Scientist: The target is an ABC transporter domain-containing protein from Enterococcus, possibly a single domain of it: MMEAIRFEQASYTKETLVLEQVSATFDRGKSYLIFSDARLELGLLTAVMTGLEPLSSGKLFYYGQEYTKHVHTTLHTAEIGAVFQKYNYIPALSAEENLYYYLQINKQPMKKAACRKYLASFGINGDSLKRPLQQLDLLIQKKYCLAKALVLSPKLLILDRLLSTLDFHSQEQIMIYLNKLANEEKTCVILLESEQFLGRYTDEVWGLNRGKLSFIKCI

The starting minibinder is: MRYDLLFYAYQLRELEKMLKIFYRNYSEKAKKDKEKREELKKLLAKALKALEEQFDELKDEARSDGDFDPKKADKLIDDIDDVFNEMKKISKQ

Here is the predicted structure of the unmutated complex.
Amino acid sequence: MMEAIRFEQASYTKETLVLEQVSATFDRGKSYLIFSDARLELGLLTAVMTGLEPLSSGKLFYYGQEYTKHVHTTLHTAEIGAVFQKYNYIPALSAEENLYYYLQINKQPMKKAACRKYLASFGINGDSLKRPLQQLDLLIQKKYCLAKALVLSPKLLILDRLLSTLDFHSQEQIMIYLNKLANEEKTCVILLESEQFLGRYTDEVWGLNRGKLSFIKCI
Amino acid sequence: MRYDLLFYAYQLRELEKMLKIFYRNYSEKAKKDKEKREELKKLLAKALKALEEQFDELKDEARSDGDFDPKKADKLIDDIDDVFNEMKKISKQ
Repeated sequence: MMEAIRFEQASYTKETLVLEQVSATFDRGKSYLIFSDARLELGLLTAVMTGLEPLSSGKLFYYGQEYTKHVHTTLHTAEIGAVFQKYNYIPALSAEENLYYYLQINKQPMKKAACRKYLASFGINGDSLKRPLQQLDLLIQKKYCLAKALVLSPKLLILDRLLSTLDFHSQEQIMIYLNKLANEEKTCVILLESEQFLGRYTDEVWGLNRGKLSFIKCI
Repeated sequence: MRYDLLFYAYQLRELEKMLKIFYRNYSEKAKKDKEKREELKKLLAKALKALEEQFDELKDEARSDGDFDPKKADKLIDDIDDVFNEMKKISKQ
């Protein structure tokens, strides 16, 4: 099993204690739930795991390579797919427009027809392709966020409370897809959620509490 | 909050890059219409100035601890959304 992301004696204590000397490895080919009832901790851990916020001490590795302490305000977008709580897309633009321009800023442009075909594979088609994302229902907006996070073919996917606002049927549909993606496409999928129930759909469940990131169980 | 500030700063950088590409594409479509190109250029300049001012404020907020205003952030995002819509509108007519 190849590692996707690894902490080595990692601490993060700036705004609040999130990690205290944590060593943990998350592998490609598995889906993970990281559970915490502290929403601030989940958001800060997301920022640390995506490289938007540096550790206070210790080391972070992506695919076996140490992430250096240079201040980075951009993601390693071909290496890490992410969905954040906010600011994932331009609300006034359609899914097609958002994806088309996102690909251009990441130096992997696609023709609009290819963008439409890709979005259709996430159930975003017909009228939904032309309307501003902010006018579409929440499930379609979440499917767009996931499509964007995956379009550059990353093998590490970090999802900050992607599912918490969706109904159970939608949550189950997406979780089944994500677990299949992890196992079949050898992607490391990490969901950060405040509902432990969602762990029934992941390979492993981990807890984040008072600076500890600890394994709880596997399925 | 520092959490919101980090993701907001990330979005602003993406918006800036997308805005420049959006302008380039619509300016090319309007290459035979000088009045449209001038109008697109003015919209871009106004949006870039607003983004630059916000980046300057983010540097100051990082130094001064906890002055991030989410209403101000949402307003700027809305203003940039309006610029995207106006560029689309200009390019069609």

All structures and effects on binding here are computational predictions, not measurements.

What does arginine 13 to isoleucine do in the binder's first helix?

Colleague: Predicted binding is weaker, so the parent sequence stays. Both side chains rest against the target's Thr73, so the contacts don't explain the loss. The site may simply prefer a polar residue.

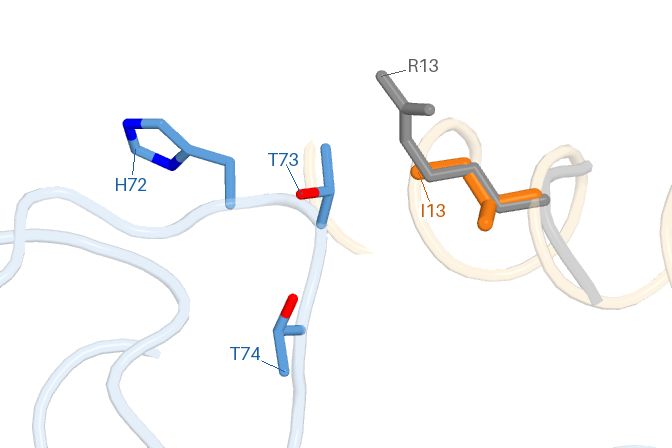
Arginine 13 to isoleucine near the target's Thr73, with the old side chain gray, the new one orange and target residues blue. These views use one predicted model apiece and draw its polar contacts as dashes; the description keeps to bonds found in a majority of the models.

Scientist: What about leucine 6 to phenylalanine in the first helix, with phenylalanine 84 to leucine in the third?

Colleague: That is a large predicted loss. In the parent sequence, Leu6 lies against the target's Glu53, and the binder's Phe84 covers the target's hydrophobic Ile90 and Leu93. The candidate has no reliable placement, and either size change could be responsible.

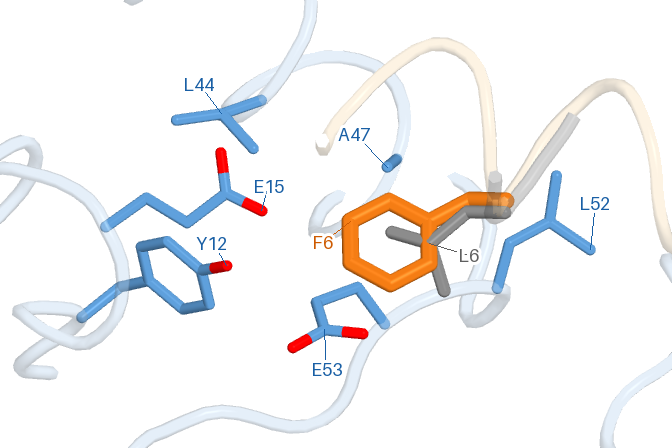
Leucine 6 to phenylalanine near the target's Leu52 and Glu53.

Scientist: And glutamine 11 to threonine with phenylalanine 22 to tyrosine, both in the first helix?

Colleague: Predicted binding is much weaker. The binder's Gln11 normally meets the target's Tyr87, and its Phe22 meets the target's Tyr101. The new arrangement is too uncertain to tell whether the shorter threonine or the added hydroxyl matters more.

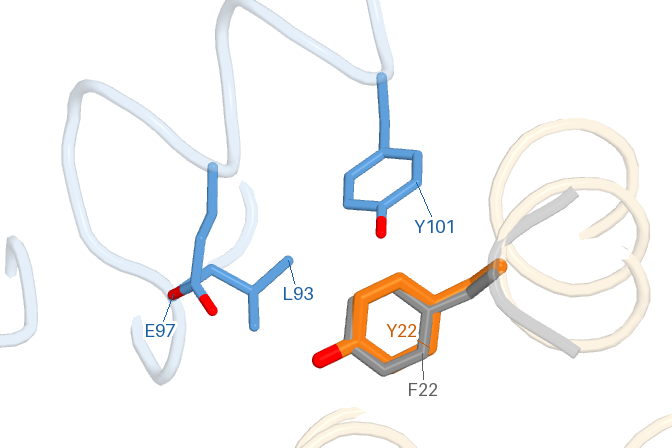
Phenylalanine 22 to tyrosine beside the target's Leu93, Glu97 and Tyr101.

Scientist: How does isoleucine 21 to alanine fare, on the same helix?

Colleague: It brings a large predicted gain and becomes the parent sequence. Ile21 presses against the target's Tyr101, Gln104 and Ile105, which alanine only grazes. The binder's Met18 now reaches the target's Asn98, and its Asn25 hydrogen-bonds to Tyr101, although its Glu14 and Lys88 give up some packing. Removing bulk probably lets the helix settle better.

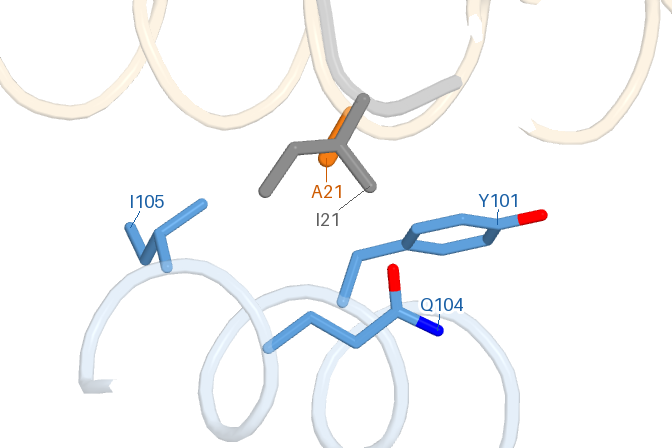
Isoleucine 21 to alanine facing the target's Tyr101, Gln104 and Ile105.

Scientist: Further along that helix, what about lysine 29 to leucine?

Colleague: Predicted binding is essentially unchanged, and the mutation isn't kept. Lys29 sits near the target's similarly charged Lys112, while leucine finds no lasting partner. Any repulsion there seems to cost little.

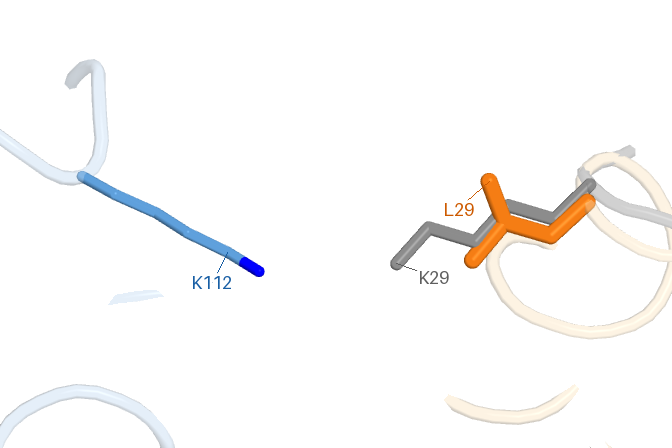
Lysine 29 to leucine near the target's Lys112.

Scientist: What happens with aspartate 81 to isoleucine in the third helix?

Colleague: The result is a large predicted loss. Asp81 hydrogen-bonds to the backbone of the target's Ala92. Isoleucine touches the target's Pro91 and Ala92 but cannot make that bond, and the binder's Met18 loses the target's Tyr102. This loop appears to need a polar partner.

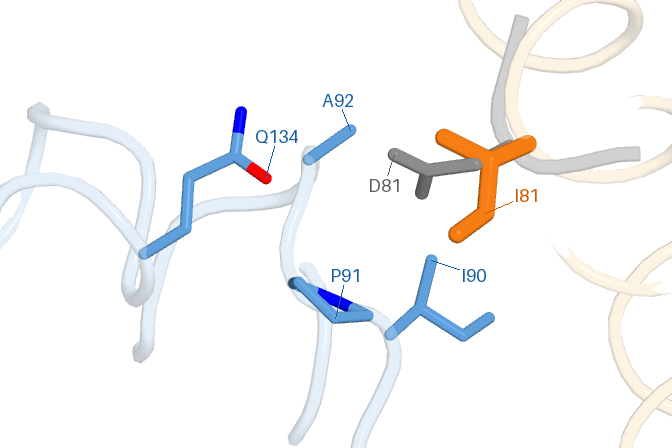
Aspartate 81 to isoleucine beside the target's Pro91 and Ala92.

Scientist: Take tyrosine 8 to tryptophan with asparagine 25 to leucine, in the first helix.

Colleague: Predicted binding is far weaker. The binder's Tyr8 rests on the target's Tyr87, and its Asn25 hydrogen-bonds to the target's Tyr101. Tryptophan adds bulk and leucine cannot form that bond, but with no dependable model of the complex, their effects can't be separated.

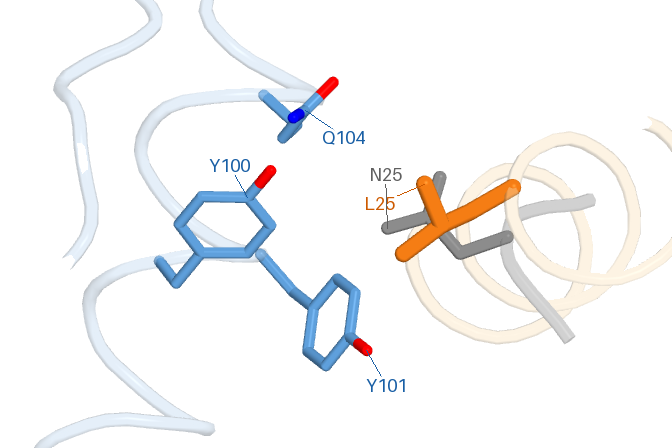
Asparagine 25 to leucine near the target's Tyr101 and Gln104.

Scientist: And lysine 29 to isoleucine with isoleucine 77 to glutamate?

Colleague: Together they give a predicted loss. Ile29 has no stable partner. In the third helix, Ile77 brushes the target's Tyr87, whereas glutamate lies against its Pro91, and the binder's Arg2 loses a backbone hydrogen bond to the target's Glu15. A charge beside proline may fit poorly, but neither mutation is tested alone.

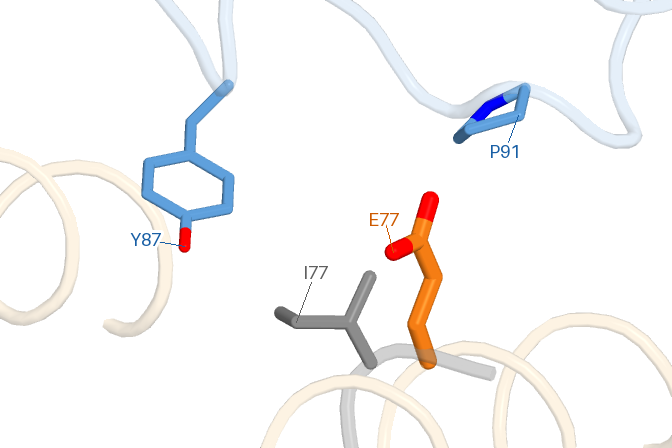
Isoleucine 77 to glutamate near the target's Tyr87 and Pro91.

Scientist: What does methionine 18 to glutamine do, midway along the first helix?

Colleague: It makes predicted binding much weaker. Met18 nestles among the target's Ile90, Asn98, Tyr101, Tyr102 and Ile105, and glutamine keeps only Ile105. The binder shifts, forming salt bridges elsewhere but losing the one from its Arg2 to the target's Glu53. This largely hydrophobic pocket seems to need a nonpolar occupant.

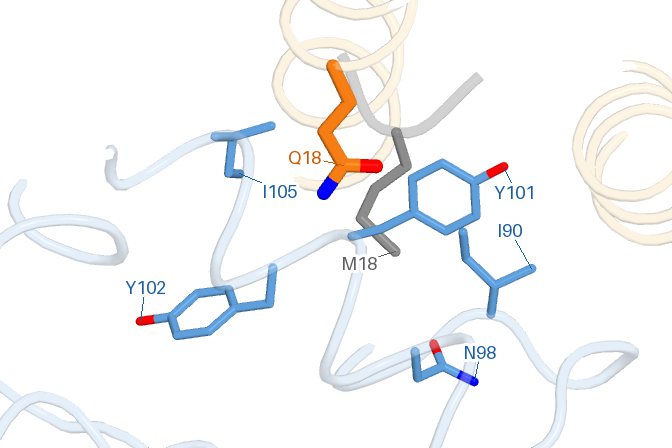
Methionine 18 to glutamine among the target's Ile90, Asn98, Tyr101, Tyr102 and Ile105.

Scientist: How about tyrosine 3 to asparagine with methionine 18 to aspartate?

Colleague: The predicted loss is large, and the binder's position becomes uncertain. Early in the first helix, Tyr3 covers the target's Leu40, Gly43 and Leu44, a surface asparagine is probably too small to span. Aspartate would also put a charge where methionine fills the pocket. Either could contribute.

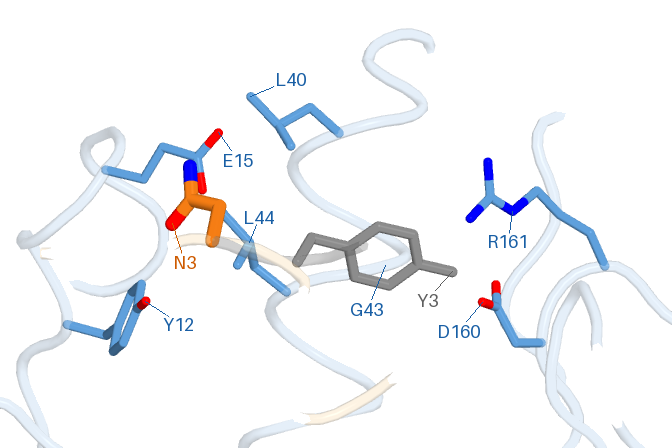
Tyrosine 3 to asparagine, laid onto the earlier design's pose, near the target's Leu40, Gly43 and Leu44.

Scientist: What comes of arginine 13 to glutamate?

Colleague: There is no clear predicted change, so the parent sequence stays. Arg13 now hydrogen-bonds to the target's Thr73, and glutamate gives up that contact. Given the isoleucine result, polarity may matter more here than the bond or the sign of the charge.

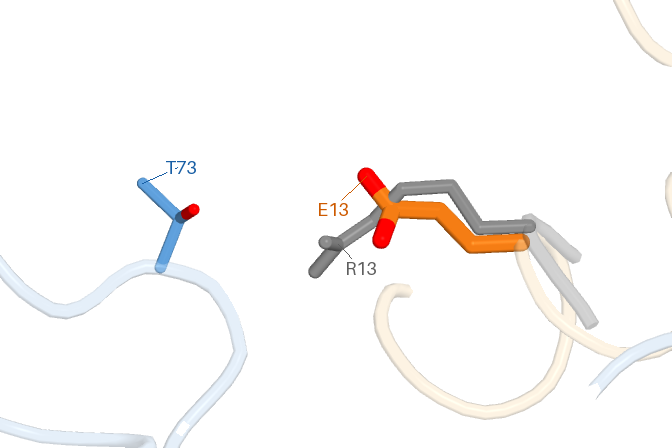
Arginine 13 to glutamate near the target's Thr73.

Scientist: And lysine 17 to aspartate, a helical turn along?

Colleague: Predicted binding holds about level, and the mutation is set aside. Both side chains touch the target's Ile105, which is uncharged, and that may be why reversing the charge matters little.

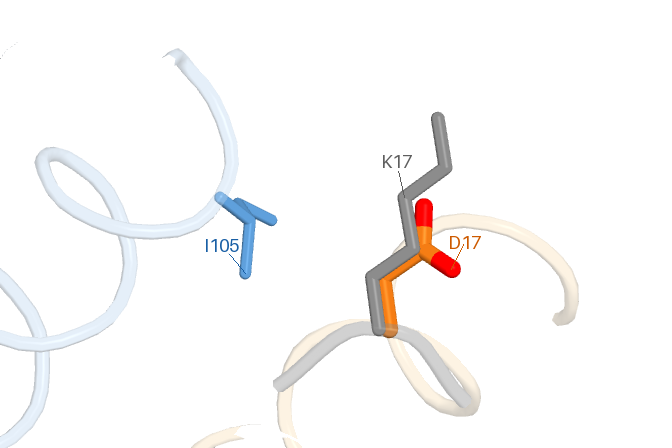
Lysine 17 to aspartate beside the target's Ile105.

Scientist: In the third helix, what about aspartate 74 to valine?

Colleague: That gives a predicted loss. Asp74 lies just within reach of the target's Lys86 and Tyr87, while valine makes no persistent contact. Even a loose attraction between aspartate and lysine may help.

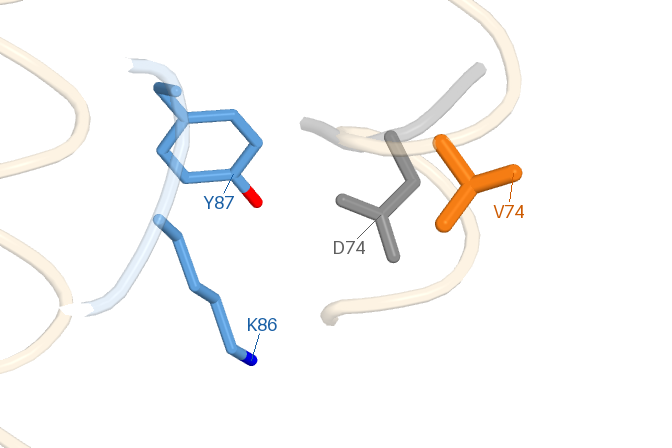
Aspartate 74 to valine near the target's Lys86 and Tyr87.

Scientist: How does methionine 1 to serine fare?

Colleague: Predicted binding is stronger, and this candidate becomes the parent sequence, carrying Ser1 and Ala21. At the binder's loose tip, both methionine and serine only skim the target's Glu15 and Leu40, so the contacts leave the gain unexplained.

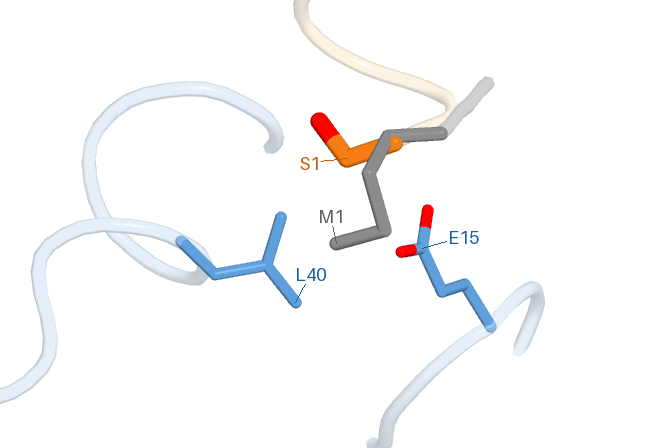
Methionine 1 to serine near the target's Glu15 and Leu40.

Scientist: Consider arginine 2 to isoleucine with asparagine 25 to aspartate.

Colleague: Predicted binding is about the same, so neither is kept. Ile2 gives up the salt bridge to the target's Glu53 but removes a like charge beside its Lys14, and keeps the backbone bond to its Glu15. Asp25 preserves the hydrogen bond to the target's Tyr101, and the binder's Tyr3 gains one to the target's Arg161. These effects may cancel.

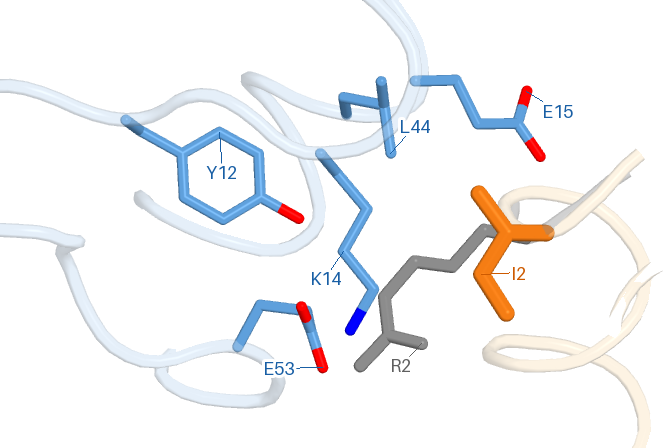
Arginine 2 to isoleucine near the target's Lys14, Glu15 and Glu53.

Scientist: What does lysine 88 to glutamate do in the third helix?

Colleague: It causes a large predicted loss. Lys88 forms a salt bridge with the target's Glu97, and glutamate sets two negative charges side by side. Attraction presumably turns into repulsion.

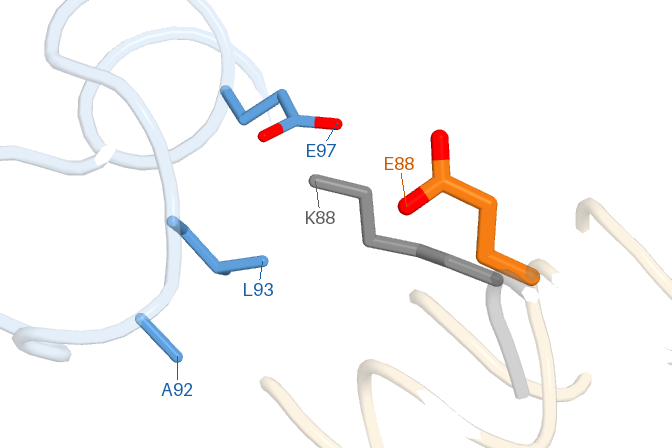
Lysine 88 to glutamate facing the target's Glu97.

Scientist: And lysine 17 to leucine with phenylalanine 84 to methionine?

Colleague: Predicted binding is much weaker. Leu17 still touches the target's Ile105, but Met84 keeps only the target's Ile90, losing Leu93. The binder's Asp74 loses a salt bridge to the target's Lys86, and its Asp81 lets go of the target's Pro91 and Ala92. The ring may brace the third helix, though the paired mutations leave that unproven.

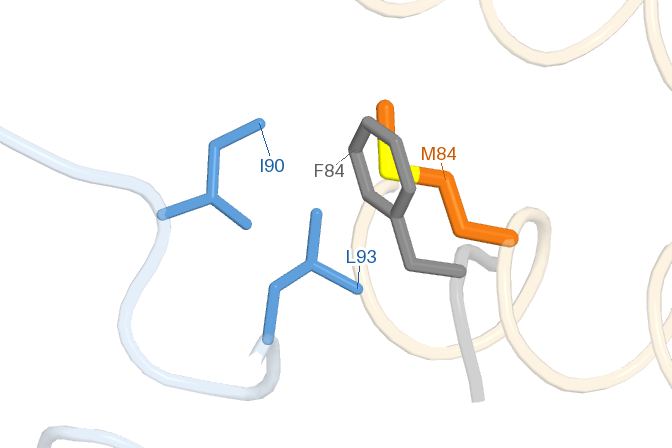
Phenylalanine 84 to methionine beside the target's Ile90 and Leu93.

Scientist: What about phenylalanine 7 to glutamate with aspartate 81 to asparagine?

Colleague: They give a predicted gain, and both are kept. In the first helix, Phe7 contacts the target's Thr46, Ala47, Leu52 and Phe84. Glutamate retains Phe84 and hydrogen-bonds to the backbone of the target's Gln85 and Lys86. Asn81 keeps the bond to the target's Ala92 and adds one to its Gln134, while the binder's Gln11 gains bonds to the target's Lys86 backbone and Asn88. This polar network plausibly outweighs the lost packing, but neither mutation can be credited alone.

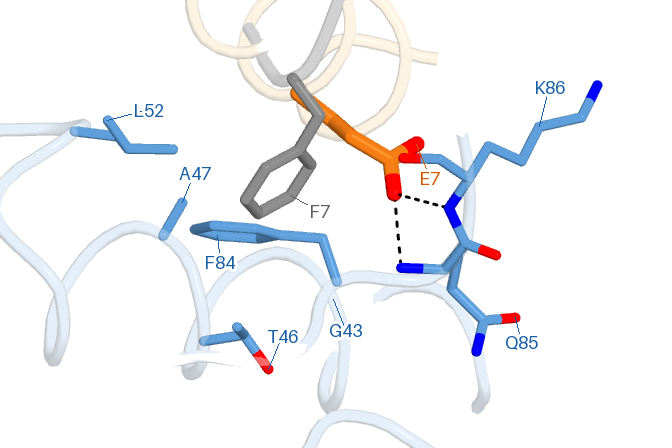
Phenylalanine 7 to glutamate near the target's Phe84, Gln85 and Lys86.

Scientist: Which design comes out best overall?

Colleague: That last candidate, with Ser1, Glu7, Ala21 and Asn81. Its interface is confidently modelled, and its predicted binding is far stronger than the starting design's: SRYDLLEYAYQLRELEKMLKAFYRNYSEKAKKDKEKREELKKLLAKALKALEEQFDELKDEARSDGDFDPKKADKLIDDINDVFNEMKKISKQ

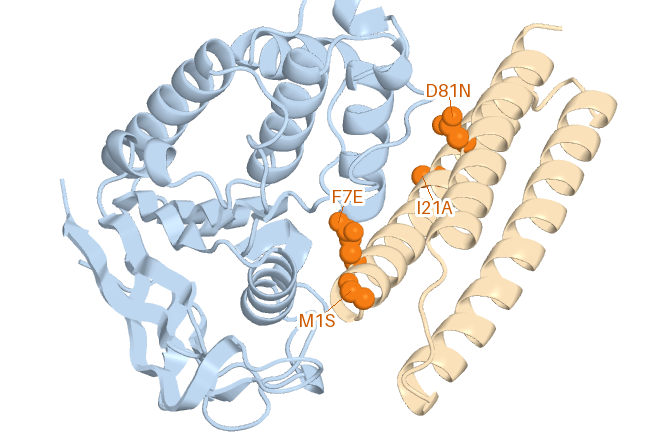
The final complex, with the target pale blue, the binder pale orange and side chains that differ from the start as orange spheres.

Scientist: So what does this target want from a binder?

Colleague: The predictions favor nonpolar anchors supported by well-placed polar groups. The binder's Met18 fills the pocket around the target's Tyr101 and Tyr102, with a small residue nearby at binder position 21. The binder's Phe84 covers the target's Ile90 and Leu93, and its Tyr3, Tyr8 and Phe22 add aromatic contacts, though these rings are only changed alongside other mutations.

On the polar side, they favor a positive charge at binder position 88 for the target's Glu97, aspartate at 74 near its Lys86, and hydrogen-bonding side chains at 81 for its Ala92 backbone and at 25 for its Tyr101. The binder's Glu7 and Gln11 suit the target's loop from Gln85 to Asn88. Binder positions 13, 17 and 29 each tolerate a change of charge.

The things to avoid in the binder are a polar residue at 18, bulk at 21, a negative charge at 88, and branched hydrophobic residues at 13, 74 or 81.